Designing a minibinder against a DUF892 family protein

The target is a DUF892 family protein from Pseudomonadota.

Target sequence: MIEPKLDPEVIHTQVDLLAAAIHIDRYVIDAMDRLEEEFAEIHSLTMQTFKQLSRNKHDLNDKVTSSKVVPGEDVKCNLEKITQYNEQMEKVANSPKERLQRLCACCDRSFAFYGNIIKSTDDEATKLAAQGLASDALDRIGILRQALGNECGCDNLDS

Starting binder: MSEEEKEELKEKARRLAIYVYMMIQDAENGKIPDLSKEEEVKELASLAGQIVKEVKELNVSSEEKREILIDKLKELLERIKQ

This is the structural model for those sequences.
């Protein structure tokens, strides 16, 4: 199954961007909830890194639950394809470490999506929103990469 | 340093980190970063721009340049994130 990507061209307004971000963030929160349940099975995950992930999830959940944004139809259709892919990947038998790797890759793609909008948008409000979202994604990527590499000293991401 | 100045510095560091990571992703995808069009990166030019310029001037293959650039930008990103 080929992983679908979020299409920057469906993002016309700040509202579209925030709706896409909320959709991505709900998936991220659910994935982080699952990782928290599997903490003892992830050998590379220290207690310090676990606490960082838990705080990041809490802050993200607060942002998502306080949002009242509703996406336009083009954005909704694109997000449904991504949701279907993510649901299929969660059904595949994976180790907790593989799920952590997949979550980190998801956050990398999210950052790339926000970065493309930063480069391409002519709307200042949309640009500022994308910068904030990119910053949040980057912070999360940093914590996830620390979780992947702390215990074994290996790079678990293909790069 | 006032609290206002501390917050402004943190915001500049966040913006720098975003652009550095965008450069890392571009390089990982086989692209050479081009920041000449971004006015926001003028404050970054003393660090990230120097790295790009120095790597471009190396007498090595394009693949070696890309690998060196990624390593140097990751080091810069870690310094910014401190």
């Amino acid at each position: 199954m080929i992983e679908p990507k979020l299409d920057p061209e469906v993002i016309h307004t700040q509202v579209d961007l925030l709706a896409a971000a909320i959709h991505i963030d709900r998936y991220v929160i659910d994935a982080m909830d699952r990782l928290e349940e599997e903490f003892a099975e992830i050998h590379s995950l220290t207690m310090q890194t676990f606490k960082q992930l838990s705080r990041n999830k809490h802050d993200l959940n607060d942002k998502v639950t306080s949002s009242k944004v509703v996406p336009g139809e083009d954005v909704k259709c694109n997000l449904e394809k991504i949701t279907q892919y993510n649901e299929q990947m969660e059904k595949v038998a994976n180790s907790p470490k593989e799920r952590l790797q997949r979550l980190c890759a998801c956050c990398d793609r999210s950052f790339a999506f926000y970065g493309n909008i930063i480069k391409s948008t002519d709307d200042e409000a949309t640009k500022l929103a994308a910068q904030g979202l990119a910053s949040d994604a980057l912070d999360r990527i940093g914590i996830l990469r620390q979780a992947l590499g702390n215990e074994c000293g290996c790079d678990n991401l293909d790069s | 340093m006032s609290e206002e100045e501390k917050e402004e510095l943190k915001e500049k560091a966040r913006r720098l980190a975003i652009y550095v990571y965008m450069m890392i992703q571009d390089a990982e995808n086989g692209k050479i970063p081009d920041l000449s069009k971004e006015e926001e990166v003028k404050e970054l030019a003393s660090l990230a721009g120097q790295i790009v310029k120095e790597v471009k001037e190396l007498n090595v293959s394009s693949e070696e340049k890309r690998e060196i650039l990624i390593d140097k930008l990751k080091e810069l990103l870690e310094r910014i994130k401190q």

All structures and outcomes here are computed predictions, and none has been confirmed by experiment.

The first round swaps M22->D in the binder's first helix, and predicted binding is greatly reduced. The methionine lies against target F111, G115 and K119, whereas the aspartate variant cannot be placed with confidence. A short, charged side chain probably cannot cover this largely nonpolar patch, and burying it would mean stripping away its water. The starting design remains the parent.

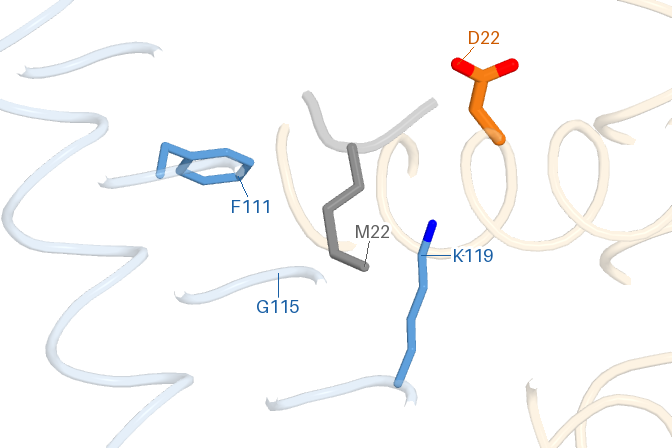
M22->D overlaid on the parent's pose near target F111, G115 and K119, with the old side chain gray, the new one orange and target residues blue. Dashes in these pictures mark polar contacts in a single prediction; the text follows the consensus of the predictions, so the two can differ.

Round two pairs E28->Q with E40->S, leaving predicted binding essentially unchanged. Neither side chain at binder position 28 holds a contact. In the binder's loop, serine gives up E40's hydrogen bond to target Q131, and E38 loses its salt bridge to target K127. These polar links seem dispensable, perhaps because water can replace them. The parent stays.

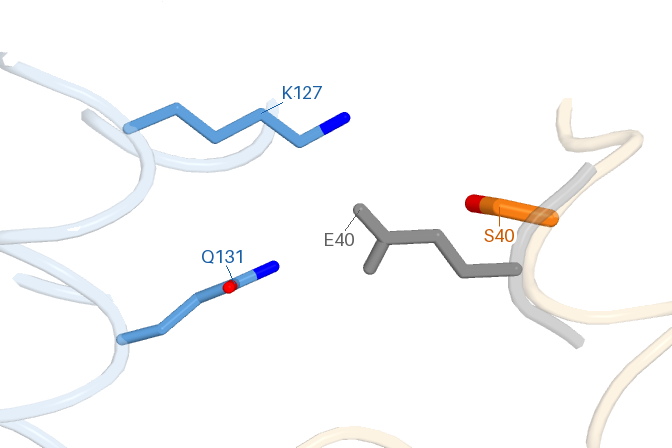
E40->S beside target K127 and Q131.

With R14->F and E40->N in round three, predicted binding is sharply reduced. No reliable pose emerges. In the parent, R14 only grazes target S135. Since losing E40's hydrogen bond was tolerated before, suspicion falls on the phenylalanine, a bulky ring beside a polar surface, though the pair cannot be separated.

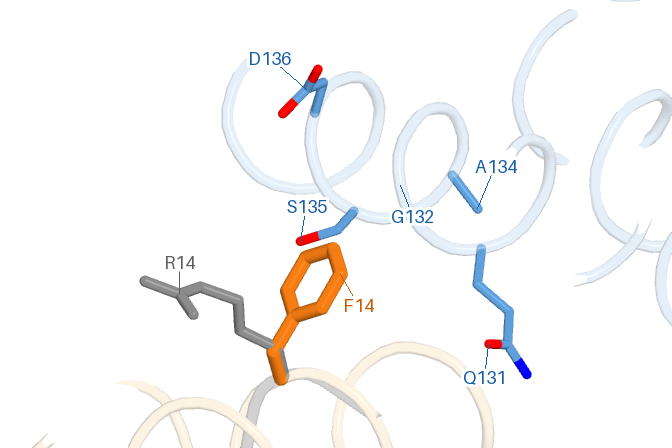
R14->F overlaid on the parent's pose near target Q131, S135 and D136.

Round four tries Y19->L and Y21->M, and predicted binding is heavily reduced. Binder Y19 rests on target I118 and hydrogen bonds to Q131. Binder Y21 covers target F111, L138 and I141 while hydrogen bonding to D108 and R145. The replacements are hydrophobic but lack both ring and hydroxyl, which may be why the model finds no convincing complex.

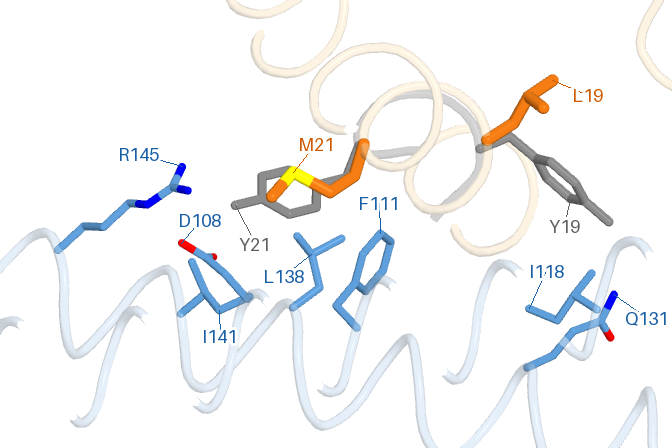
Y19->L and Y21->M among target D108, F111, I118, Q131, L138 and R145.

Round five brings Q25->M and D26->N; predicted binding is reduced. Binder Q25 hydrogen bonds to the backbone of target D108 and touches F111 and A112. Methionine still reaches D108 and F111 but cannot make that bond, and neutral N26 forfeits the salt bridge to target K119. Binder Y19 and E38 lose their contacts too, so the cost may be spread across the interface.

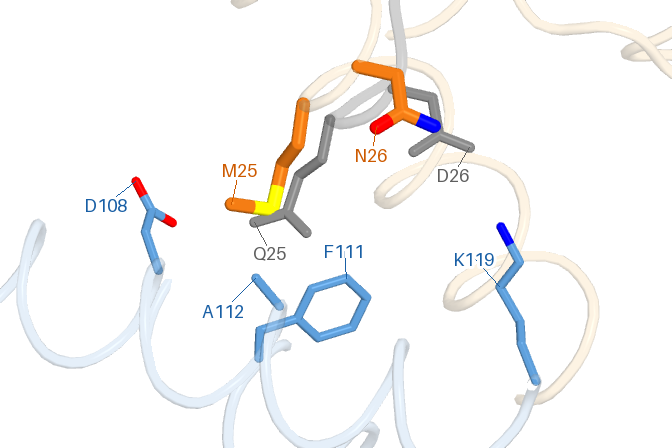
Q25->M and D26->N near target D108, F111, A112 and K119.

In round six, I18->M with L77->A also gives reduced predicted binding, and the pose becomes uncertain. Binder I18 fits among target F111, Q131, A134 and S135, where a longer, more flexible chain may sit poorly. L77, in the binder's third helix, has no consistent target contact, but shrinking it could loosen the binder's own fold.

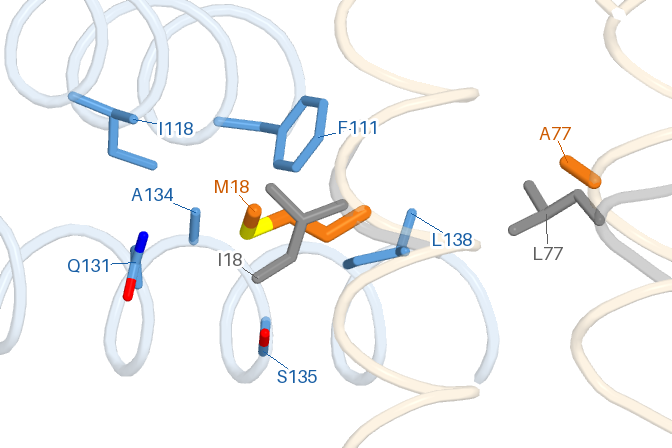
I18->M and L77->A with target F111, A134, S135 and L138.

Round seven combines I18->A and E28->D, and predicted binding is greatly reduced. Again there is no dependable pose to inspect. Alanine probably leaves too much of I18's space against target F111 and A134 empty. Binder E28 has no regular partner, although aspartate is less comfortable in a helix and may share the blame.

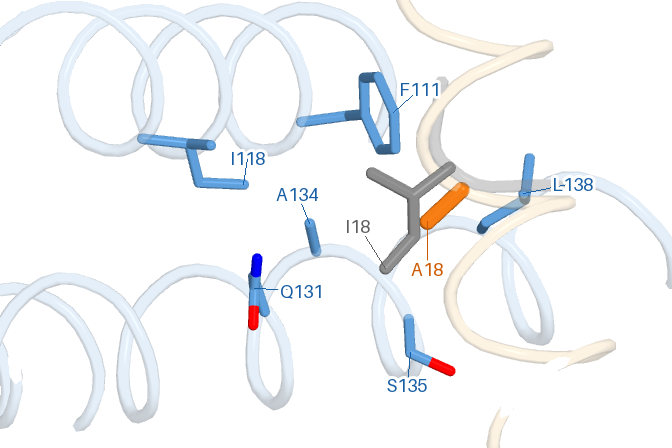
I18->A overlaid on the parent's pose near target F111, Q131, A134 and S135.

The swaps in round eight are Q25->F and E40->W, with predicted binding sharply reduced. Large aromatics replace the binder's hydrogen bonding partners for the target's D108 backbone and Q131 side chain. Crowding at either site is plausible, but with the binder's placement unresolved this remains a guess.

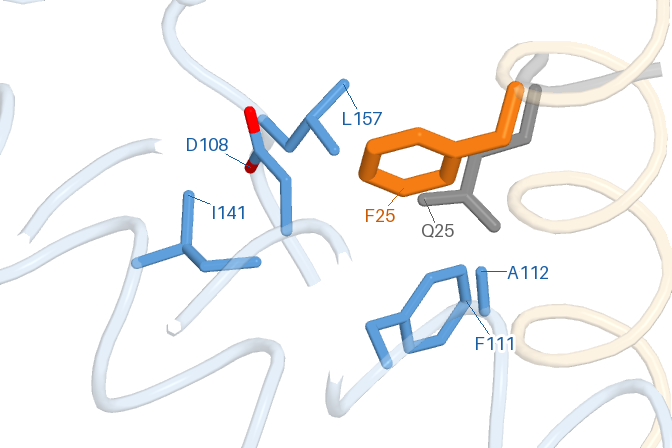
Q25->F near target D108, F111 and A112.

Round nine makes Y21->E and E28->N. Predicted binding is reduced by a wide margin, and the model cannot settle on a complex. Glutamate would put a negative charge near target D108 and remove the ring covering F111, L138 and I141. That seems a likelier cause than the swap at binder position 28, which has no contact to lose.

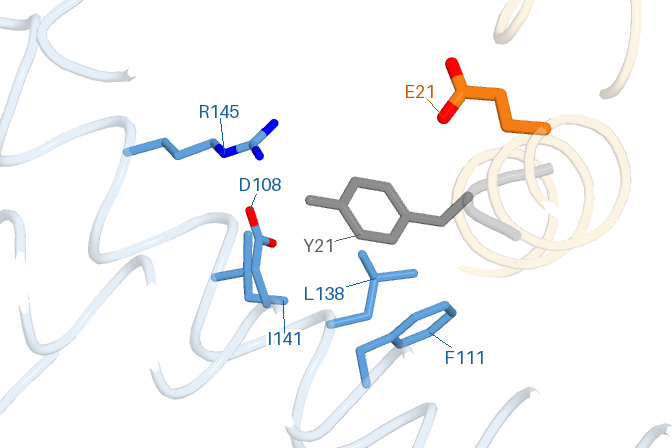
Y21->E overlaid on the parent's pose near target D108, F111, L138, I141 and R145.

Round ten introduces E28->R and K74->W, and predicted binding is improved. Both positions gain a partner: R28 forms a salt bridge with target D108, and W74, on the third helix, lies against target R145, an arrangement that suits an aromatic ring and an arginine. The pose shifts, bringing binder M22 to target I118 and binder L77 to target L138. Meanwhile Y19 loses its contacts and Y21 its bond to R145. The credit cannot be divided here, and both swaps enter the new parent.

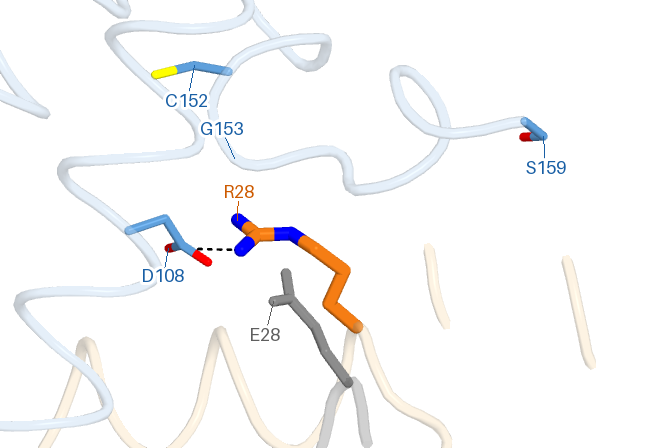
E28->R near target D108 and S159.

In round eleven, Q25->D and W74->Q leave predicted binding greatly reduced. The parent's Q25 now hydrogen bonds to both the backbone and side chain of target D108, so aspartate would set acid against acid. Glutamine at 74 also removes the ring facing target R145. Either could account for the lack of a credible pose.

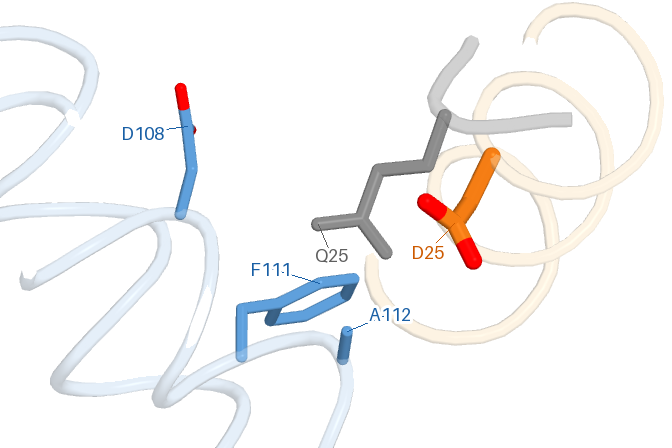
Q25->D beside target D108, F111 and A112.

Round twelve tests I18->T with R28->Q: predicted binding is reduced. Threonine keeps contact with target F111 and A134 but not Q131 or S135, and its hydroxyl may be unwelcome on that nonpolar surface. Q28 loses the salt bridge to target D108. Binder Y19 and D26 regain contacts while M22, Q25 and E40 each lose one, and the parent is kept.

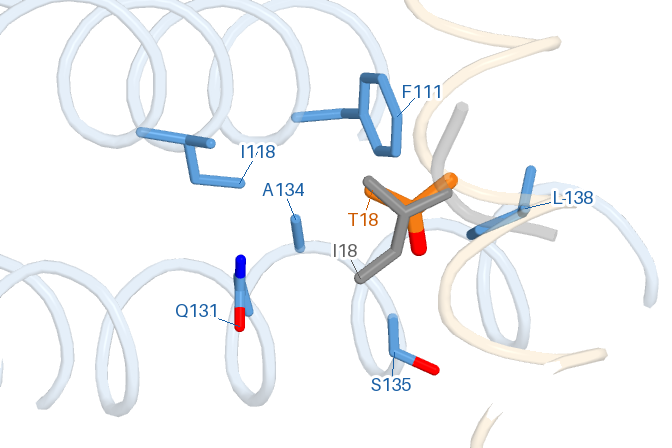
I18->T near target F111, Q131, A134 and S135.

Round thirteen makes the single swap I18->V, and predicted binding is improved. Valine retains target F111, A134 and S135 and lets go of Q131. Binder Y19 returns to target I118 and binder E38 to target K127, while L77 leaves L138. Being one carbon smaller, yet still branched and nonpolar, valine may let the helix seat better. This would fit the poorer variants carrying long methionine, tiny alanine or polar threonine. V18 joins the parent.

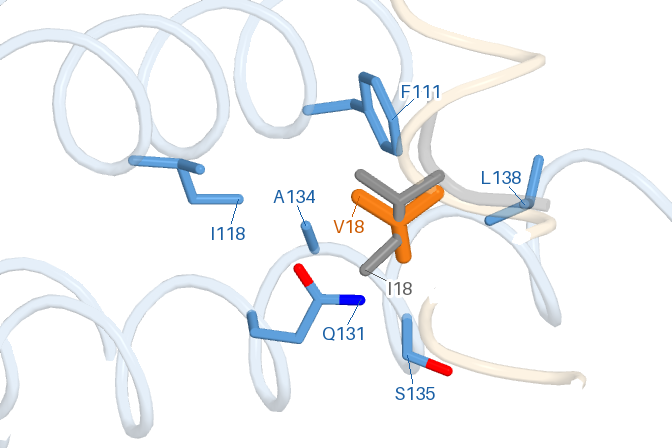
I18->V among target F111, Q131, A134 and S135.

With Y21->F and W74->F in round fourteen, predicted binding is reduced. F21 still covers target F111, L138 and I141, and F74 still meets R145. The visible loss is the hydrogen bond from the tyrosine hydroxyl to target D108, though the smaller ring at 74 may also contribute.

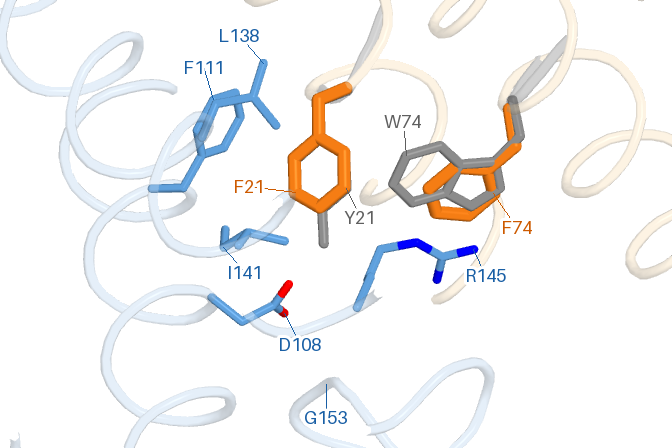
Y21->F and W74->F with target D108, F111, L138, I141 and R145.

Round fifteen pairs R15->H and Y21->Q, and predicted binding is heavily reduced. Histidine makes fuller contact with target Q131 than arginine did, but Q21 loses target I141 and the bond to D108. Binder Y19, Q25 and E38 each shed a contact as well. Every variant lacking Y21 has fared worse, which suggests it matters, although it is never swapped alone.

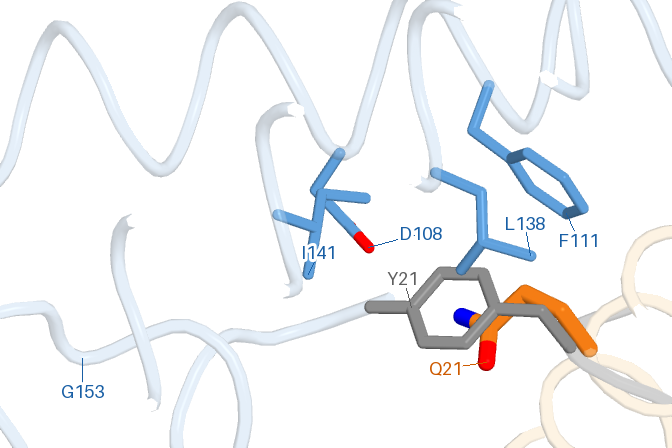
Y21->Q near target D108, F111, L138 and I141.

In round sixteen, Y19->Q by itself leaves predicted binding greatly reduced. Glutamine only skims target I118, where the tyrosine rested. Binder R14 also loses the hydrogen bond to target S135 and the salt bridges to D136 and D139 that it makes in this parent. The ring may help position the helix, but its direct contact is not the whole explanation, since round ten gained without it.

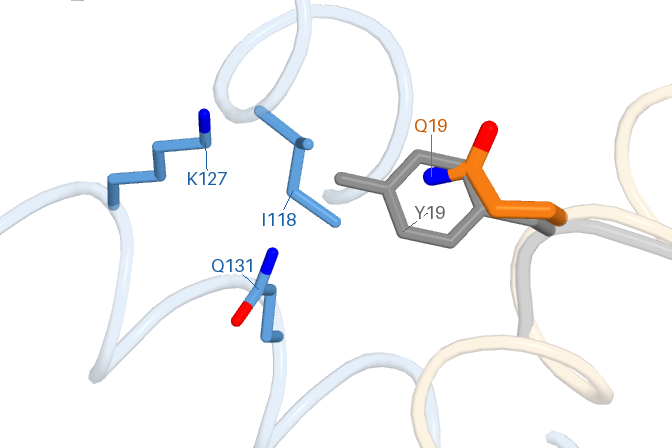
Y19->Q near target I118, K127 and Q131.

Round seventeen swaps L9->K and R28->E, and predicted binding is improved. Binder position 9 stays clear of the target. Restoring E28 gives up the salt bridge to target D108, and binder Q25 loses its bond to that side chain, but a positive charge close to target R145 is also removed. Relief of that repulsion may help, as may an indirect effect of K9; the contacts do not decide. Both swaps are kept.

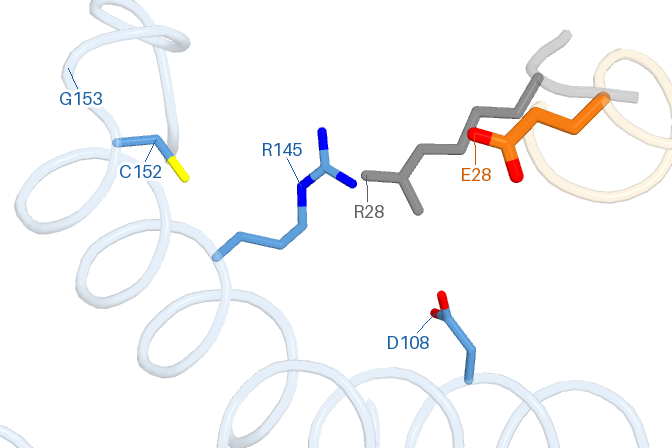
R28->E near target D108 and R145.

This is the best design of the run, with a confidently modelled interface and predicted binding greatly improved over the start. Its net swaps are L9->K, I18->V and K74->W.

Final binder: MSEEEKEEKKEKARRLAVYVYMMIQDAENGKIPDLSKEEEVKELASLAGQIVKEVKELNVSSEEKREILIDKLWELLERIKQ

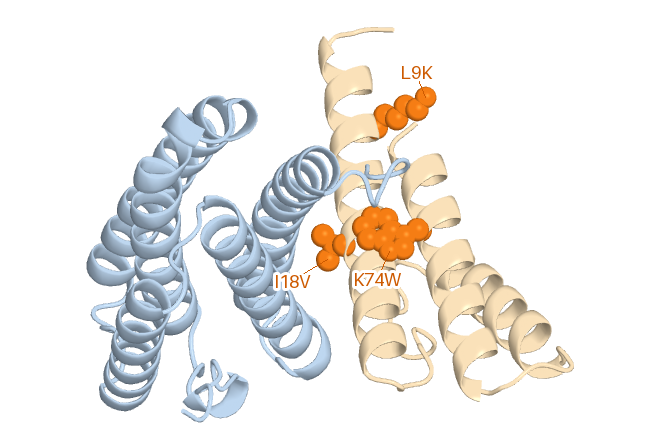
The final complex, with the target pale blue, the binder pale orange and side chains that differ from the start as orange spheres.

For this target, the predictions favor a helix that surrounds F111 with well-fitted side chains. Binder position 18 does best with small, branched valine against target A134 and S135, and position 22 with nonpolar methionine across G115, I118 and K119. Tyrosine is favored at 19, on target I118, and at 21, where the ring covers L138 and I141 and the hydroxyl reaches D108. Glutamine at 25 supplies a hydrogen bond to the backbone of D108.

Around that core, the favored design has tryptophan at 74 against target R145, arginine at 14 facing D136 and D139, and aspartate at 26 facing K119, though none is tested alone. The loop contacts of binder E38 and E40 appear less important, and the salt bridge from 28 is not needed. The predictions argue against acids at 21, 22 or 25, against losing either tyrosine ring, and, more tentatively, against bulky aromatics at 14, 25 or 40.